# Binder edits against a Microvirus nonstructural protein

## The starting design

The target was a nonstructural protein from Microvirus sp., possibly a single domain of it, and the binder was an 87-residue miniprotein.

Target sequence: MKTNVYSIYDIIMKTYSLPFYAIHDAHAKRICADLVQRGEGTTVYDHPEDHDLYFLGVYDDHTGLISPEHHPEFVQHLSDYIIPREVKDNE

Starting binder: DNFDYEYAENLTEEEKQRLLRRLRRLKRRLIRLAKKVKDEEYRRELYHTVQYIEQAFFMYEMYGTINELVVEDIEDLADDLIEEINQ

The two are predicted to dock like this:
């Protein structure tokens, strides 16, 4: 079975997160949007403007390889998922 | 610019638990089917679909995050696979 592999790139630290897998770009985007909006305890939640979603390649479970010669492909700025946070005690 | 996720609703814990229960039921259905199918590749695809469910459980355990669109993506993949198996 072949599985799409993604990572979140931190523009400031210039590092890729631990990779994660998703069915397709839309699934990966929804995971990231949820982290931006509700993922307390992550740098993505604290500084979404510093993070971009990348597609790393396709993992093949028969070989244990991610697609050779594939370079990370930009998918989405995570700043695009920022929404106003509702705070009970703030205006 | 793709703002498909411009505003995701904040879910109550009850709503999150409903989503988790949907995934638990789906996982059980996929495993039950995997034990019955004769085609080894379909069985592997069923178990790989369960891995997306396990990743969703991990995300919830670590960050408290789950939403209906992520669950629907997994359900859509599972439904397509089940339909293909049943032809």
């Amino acid at each position: 079975m072949k599985t799409n592999v993604y990572s979140i790139y931190d523009i400031i630290m210039k590092t890729y997160s631990l990779p994660f897998y998703a069915i397709h770009d839309a699934h990966a985007k929804r995971i990231c949007a949820d982290l931006v909006q509700r993922g307390e305890g992550t740098t993505v939640y604290d500084h979404p403007e510093d993070h971009d979603l990348y597609f790393l390649g396709v993992y093949d479970d028969h070989t244990g390889l991610i697609s050779p010669e594939h370079h990370p492909e930009f998918v989405q700025h995570l700043s695009d998922y920022i929404i106003p946070r509702e705070v009970k005690d703030n205006e | 610019d793709n703002f498909d996720y411009e505003y995701a609703e904040n879910l109550t814990e009850e709503e999150k638990q409903r989503l988790l229960r949907r995934l638990r039921r789906l996982k059980r259905r996929l495993i039950r089917l995997a034990k019955k199918v004769k085609d080894e590749e379909y069985r592997r695809e069923l178990y790989h679909t369960v891995q997306y469910i396990e990743q969703a459980f991990f995300m919830y355990e670590m960050y408290g995050t789950i939403n209906e669109l992520v669950v629907e993506d997994i359900e859509d993949l599972a439904d397509d696979l089940i339909e293909e198996i049943n032809q």

All structures and effects described here were computed, and none was measured experimentally.

The binder's second helix lay across target M1, Y21, A22 and I23 and reached target L35 and T42 at its far end. The following loop hydrogen-bonded to target D34, and the third helix rested against target I23, H27 and R30. Salt bridges joined binder R44 to target D61 and binder D73 to target R30. In the binder's N-terminal loop, Y5 touched target Q37 and Y81.

## The faces of the second and third helices

The mutant carrying E9→K and Y52→W was computed to be unfavorable relative to the start. Binder Y52 had nestled among target T3, Y21, A22 and I23, whereas loop residue E9 only grazed target R38. The mutant could not be placed reliably. Tryptophan may have been too large for the tyrosine's site, or lysine may have been repelled by R38.

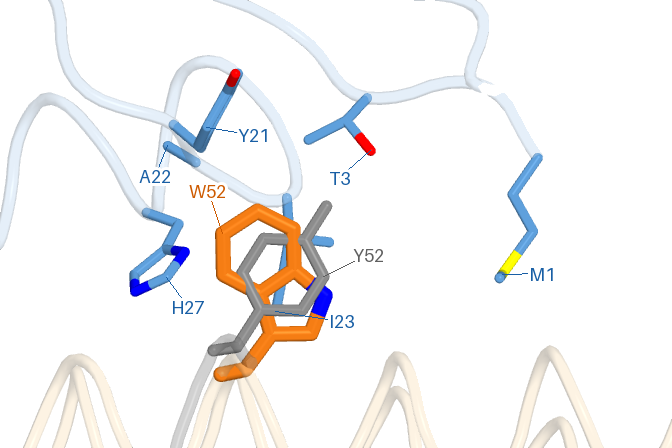
Binder Y52→W near target Y21, A22 and I23, with the old side chain gray, the new one orange and target residues blue. In every panel, a dashed line is a polar contact in that particular model; the text follows the consensus of the predictions, so the two can differ.

The calculation disfavored Y7→I with D73→I. Binder Y7, in the N-terminal loop, had no consistent partner, but D73 on the third helix lay against target H27 and paired with target R30. Isoleucine cannot form that salt bridge, which may explain why the binder's position became uncertain.

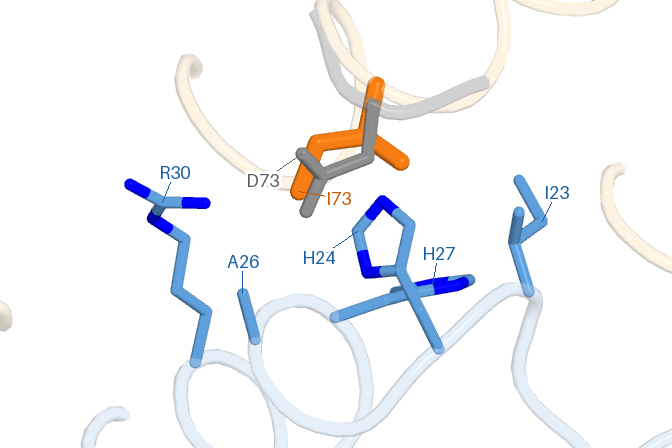
Binder D73→I beside target H27 and R30.

N2→E together with D73→W was strongly disfavored. Binder N2 had made no lasting contact from the loop, so suspicion fell on the bulky, uncharged ring introduced beside target R30. No dependable complex emerged.

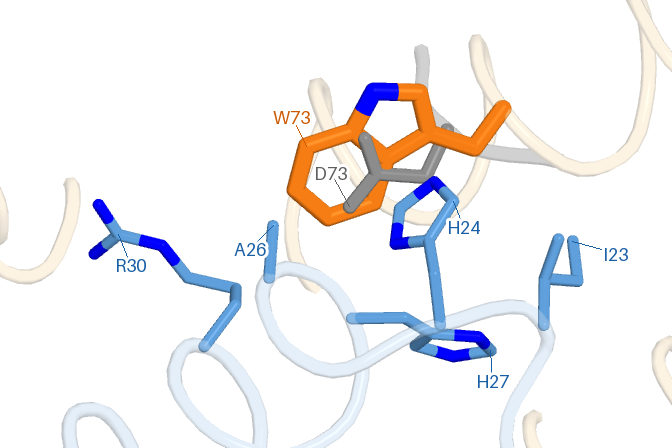
Binder D73→W near target H24, H27 and R30.

Combining Y5→N with D73→G was computed to be highly unfavorable. The edits removed the ring that had leaned on target Y81 and the acid that had paired with target R30, and glycine also tends to destabilize helices. The placement was again unresolved, and any of these could have contributed.

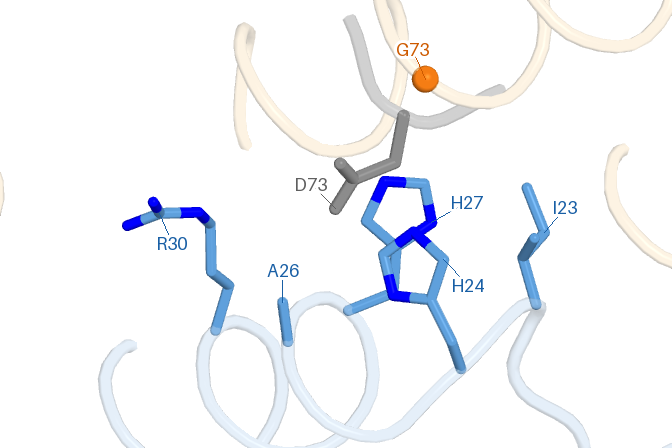
Binder D73→G facing target H27 and R30.

E45→F and Q51→D, both on the second helix, were heavily disfavored as a pair. Binder E45 had touched target M1, while Q51 had rested on target Y21 and shared a backbone hydrogen bond with it. An acid beside that aromatic residue may have been poorly tolerated, but without a trustworthy model the cause remained open.

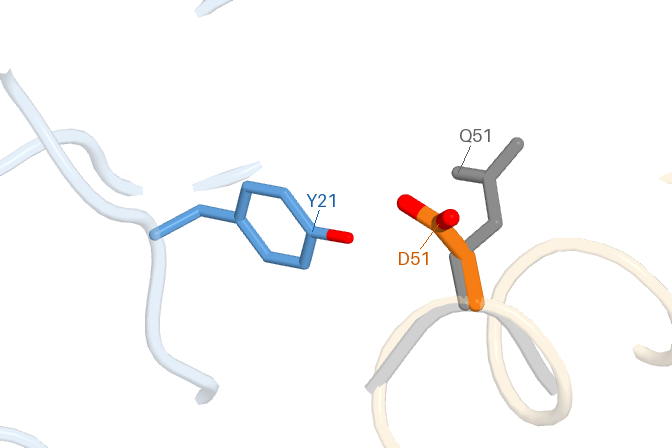
Binder Q51→D beside target Y21, with the mutant laid onto the earlier design's pose.

The calculation favored E6→L with L77→F, and this mutant became the best design so far. On the third helix, binder L77 had contacted target I23, whereas F77 reached both I23 and M1. Binder Y52 also gained contact with target M1, although R44 stopped packing against target H62. Loop position 6 went from no regular contact to brushing target Q37 and R38. Fuller coverage of the hydrophobic M1/I23 patch was a plausible explanation, though neither edit was tested alone.

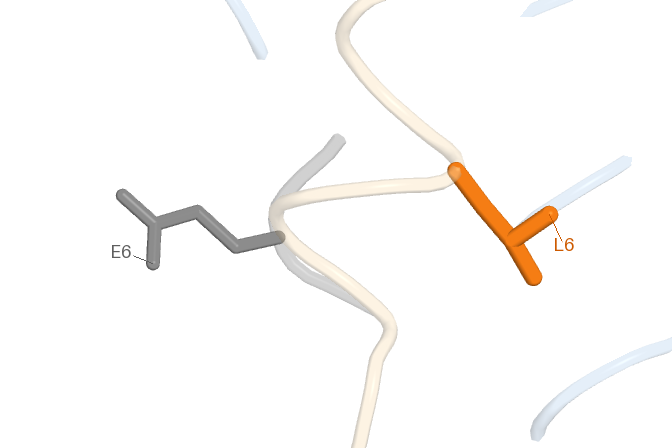
Binder E6→L, with the old binder laid onto the new pose and no target residue near enough to be drawn.

Against this new reference, V70→A with D73→E was computed to be very unfavorable. Binder V70 had fitted against target H27, R30 and I31, a surface that alanine would cover less well. Glutamate retained the charge of D73 but lengthened its reach. The model gave no clear placement, suggesting that charge alone could not sustain this part of the third helix.

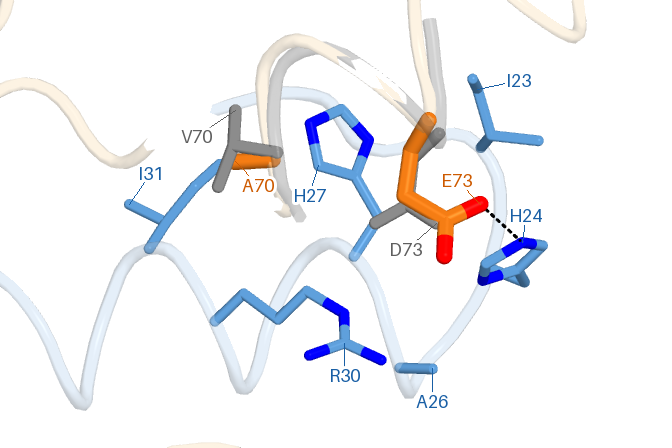
Binder V70→A and D73→E opposite target H27, R30 and I31.

Q55→Y plus M59→W was also strongly disfavored. On the second helix, binder Q55 had lain against target F20 and Y21 and hydrogen-bonded to the Y21 backbone, while M59 touched target L35. Two large rings a helical turn apart may have crowded the site, and the binder found no well-defined position.

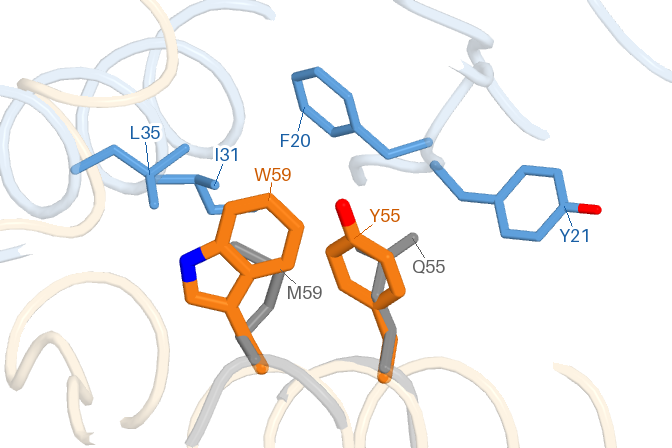
Binder Q55→Y and M59→W near target F20, Y21, I31 and L35, with the mutant laid onto the earlier design's pose.

## The N-terminal loop and the ends of the second helix

F3→Y with A8→V was computed to be highly favorable and was carried forward. Binder A8 had lacked a stable contact, but V8 settled against target A33, D34 and Q37 and formed backbone hydrogen bonds with target Q37 and R38. Binder L6 gained a backbone hydrogen bond to Q37, and Y7 a hydrogen bond to R38. Valine favors an extended backbone and may have helped seat the loop along this target helix. The gain came even though Y3 gave up the contacts of F3 with target K29 and Y81, and binder E41 approached the like-charged target D61.

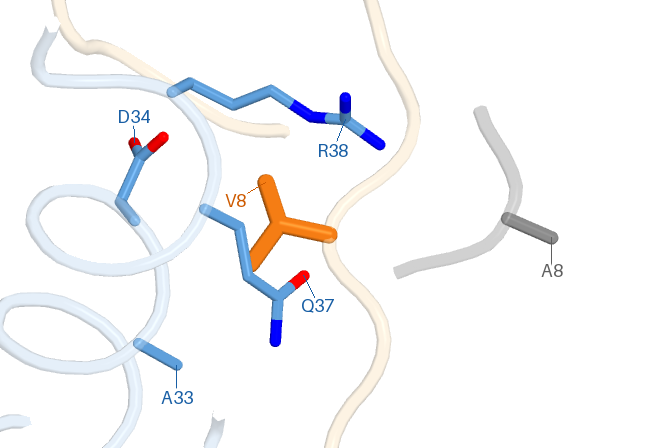
Binder A8→V beside target A33, D34, Q37 and R38, with the old binder laid onto the new pose.

The calculation disfavored R44→A with Y63→L, at opposite ends of the second helix. Alanine lost the arginine's contact with target D61 and its hydrogen bond to target H62, while leucine only skimmed target L35 and T42, which the tyrosine had covered. Hydrogen bonds from binder E41 to target H62 and binder Q51 to target Y21 also disappeared. Modest gains elsewhere, including binder M59 against target I31, apparently did not compensate.

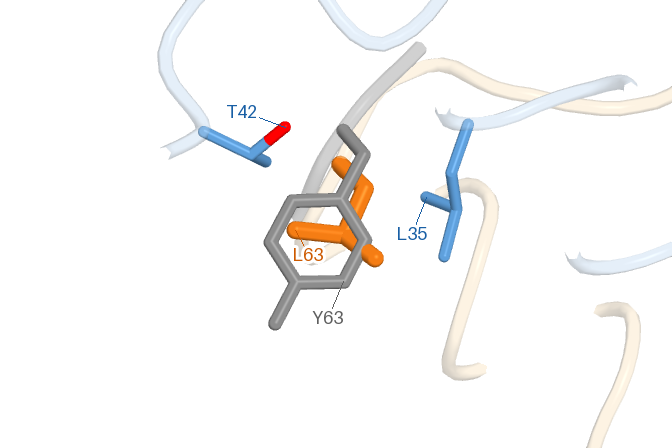
Binder Y63→L next to target L35 and T42.

## The surface around target F20 and the flanking loops

Q51→G with M59→F was favored and became the best design so far. Binder M59 had touched target L35, whereas F59 spanned target F20, I31 and L35, a hydrophobic cluster well suited to an aromatic ring. G51 surrendered the glutamine's contacts with target Y21, and binder E41 no longer sat close to target D61. The broader packing probably outweighed the loss, but the edits were not separated.

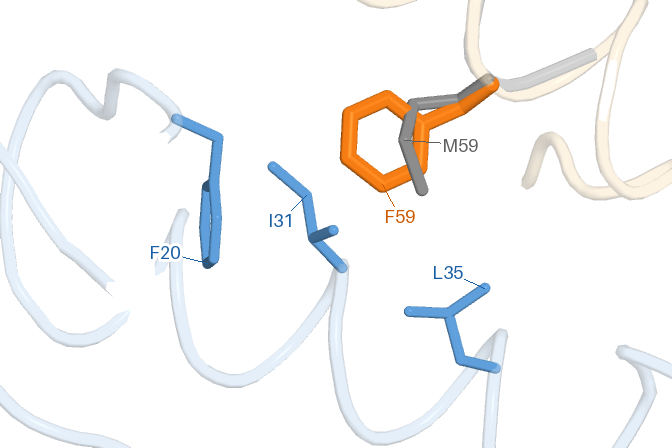
Binder M59→F among target F20, I31 and L35.

Q55→Y with L69→D was computed to be markedly unfavorable. Binder Y55 still lay against target F20 and Y21 but lacked the glutamine's hydrogen bond to the Y21 backbone. On the third helix, D69 touched target R30 as leucine had, without forming a salt bridge. Both mutants containing Y55 thus fared poorly, consistent with a role for the glutamine amide.

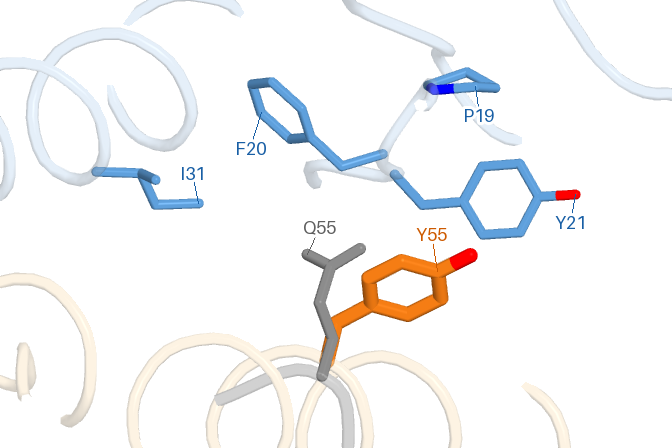
Binder Q55→Y beside target P19, F20 and Y21.

The loop edits V8→E and I66→T were strongly disfavored together. Binder T66 preserved the backbone hydrogen bond to target D34, but E8 kept none of the valine's contacts. The hydrogen bonds from binder L6 to target Q37 and binder Y7 to target R38 went too, as did the contact of Y7 with target I83, although binder Y7 and E9 made new contacts with R38. An acid probably suited neither the nonpolar target A33 nor the acidic D34.

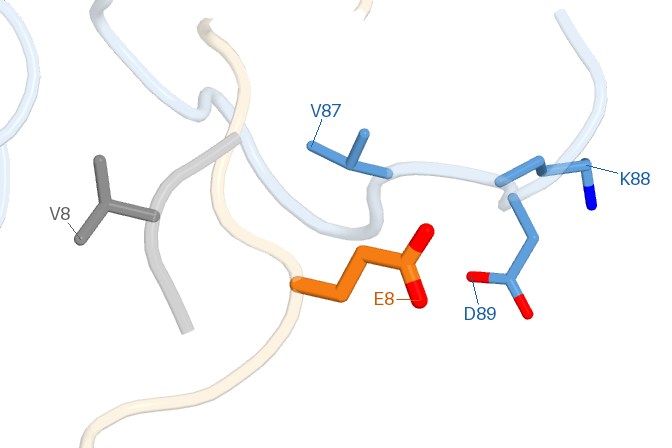
Binder V8→E with target V87, K88 and D89, the old binder laid onto the new pose.

Restoring two starting residues through L6→E and F77→L was computed to be unfavorable. Binder E6 kept the leucine's contacts with target Q37 and Y81 and added a salt bridge to target R30. However, binder L77 and Y52 both lost target M1, and binder Y7 lost its hydrogen bond to target R38. This supported the inference that a ring at position 77 helped cover M1.

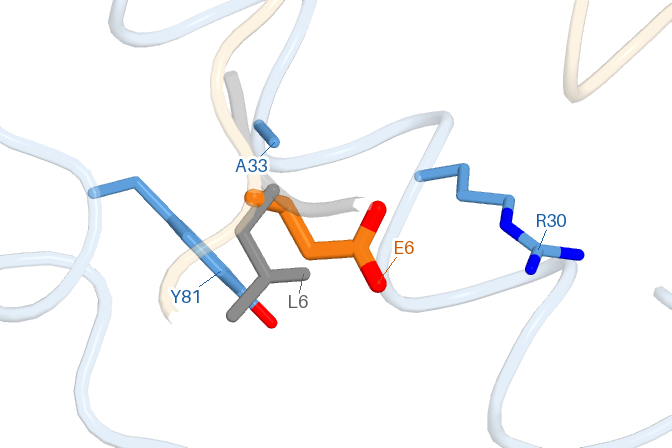
Binder L6→E near target R30, A33 and Y81.

## The third helix and its neighbors

Q55→K with I74→K was heavily disfavored by the calculation. Binder Q55 had hydrogen-bonded to the target Y21 backbone, and I74 on the third helix had only lightly touched target I23 and H27. Both edits brought charge to largely nonpolar surroundings, and no reliable arrangement was found.

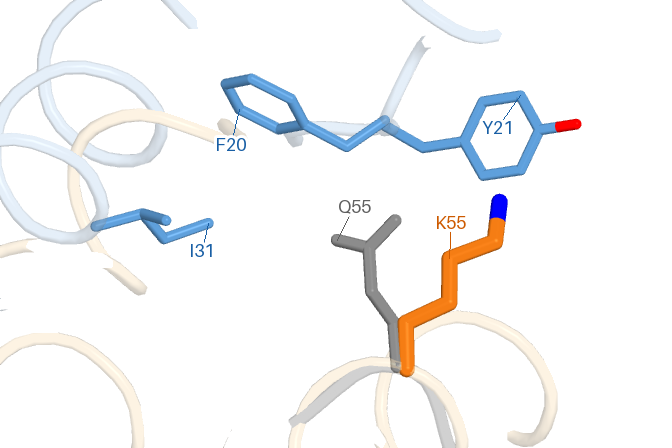
Binder Q55→K near target F20, Y21 and I31, with the mutant laid onto the earlier design's pose.

E9→D with I74→K was likewise computed to be very unfavorable, with the placement left uncertain. Shortening a loop acid that merely grazed target R38 was a mild change, so the recurring lysine was the likelier cause. The sparse target contacts of I74 did not explain so large an effect, and that residue may instead have supported the binder's own fold.

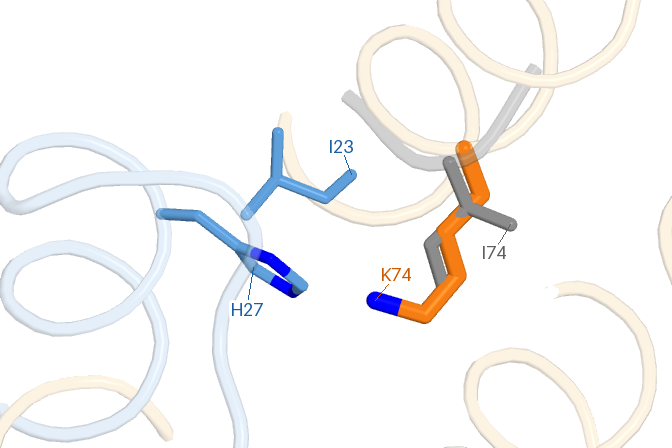
Binder I74→K near target I23 and H27, with the mutant laid onto the earlier design's pose.

Y7→W with L69→M was computed to be essentially neutral and was not retained. Binder W7 kept the loop's contact with target I83 but lost the tyrosine's hydrogen bond to target R38, while M69 rested on target R30 much as leucine had. Both positions appeared to tolerate a similar side chain.

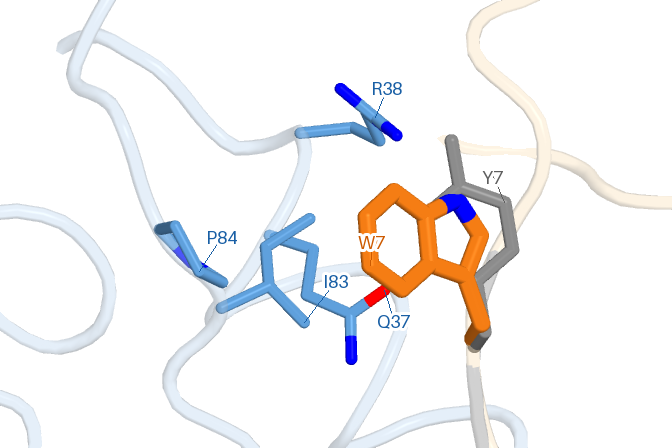
Binder Y7→W near target Q37, R38, I83 and P84.

## What the predictions favor

The best design overall carried F3→Y, E6→L, A8→V, Q51→G, M59→F and L77→F. The calculation strongly favored it over the start and modeled its interface with confidence.

Final binder: DNYDYLYVENLTEEEKQRLLRRLRRLKRRLIRLAKKVKDEEYRRELYHTVGYIEQAFFFYEMYGTINELVVEDIEDFADDLIEEINQ

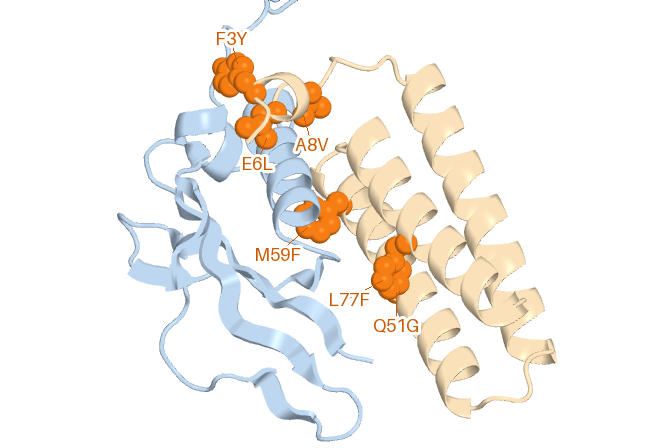
The final complex, with the target pale blue, the binder pale orange and side chains that differ from the start as orange spheres.

Because edits came in pairs, preferences at single positions remain inferences. The predictions favor phenylalanine at binder position 59 against target F20, I31 and L35, and at 77 against target M1 and I23, supported by binder Y52, Y63 and V70. They also favor a compact hydrophobic residue at binder position 8, with the loop backbone hydrogen-bonded to target Q37 and R38.

Among polar contacts, they favor keeping binder D73 against target R30, binder Q55 against the target Y21 backbone, and binder R44 beside target D61 and H62. Binder I66 and N67 also held hydrogen bonds to target D34. The changes to avoid are an acid at binder position 8, lysine at 74, replacement of Q55 or D73, shortening of Y63 or V70, and possibly tryptophan at 52 or 59.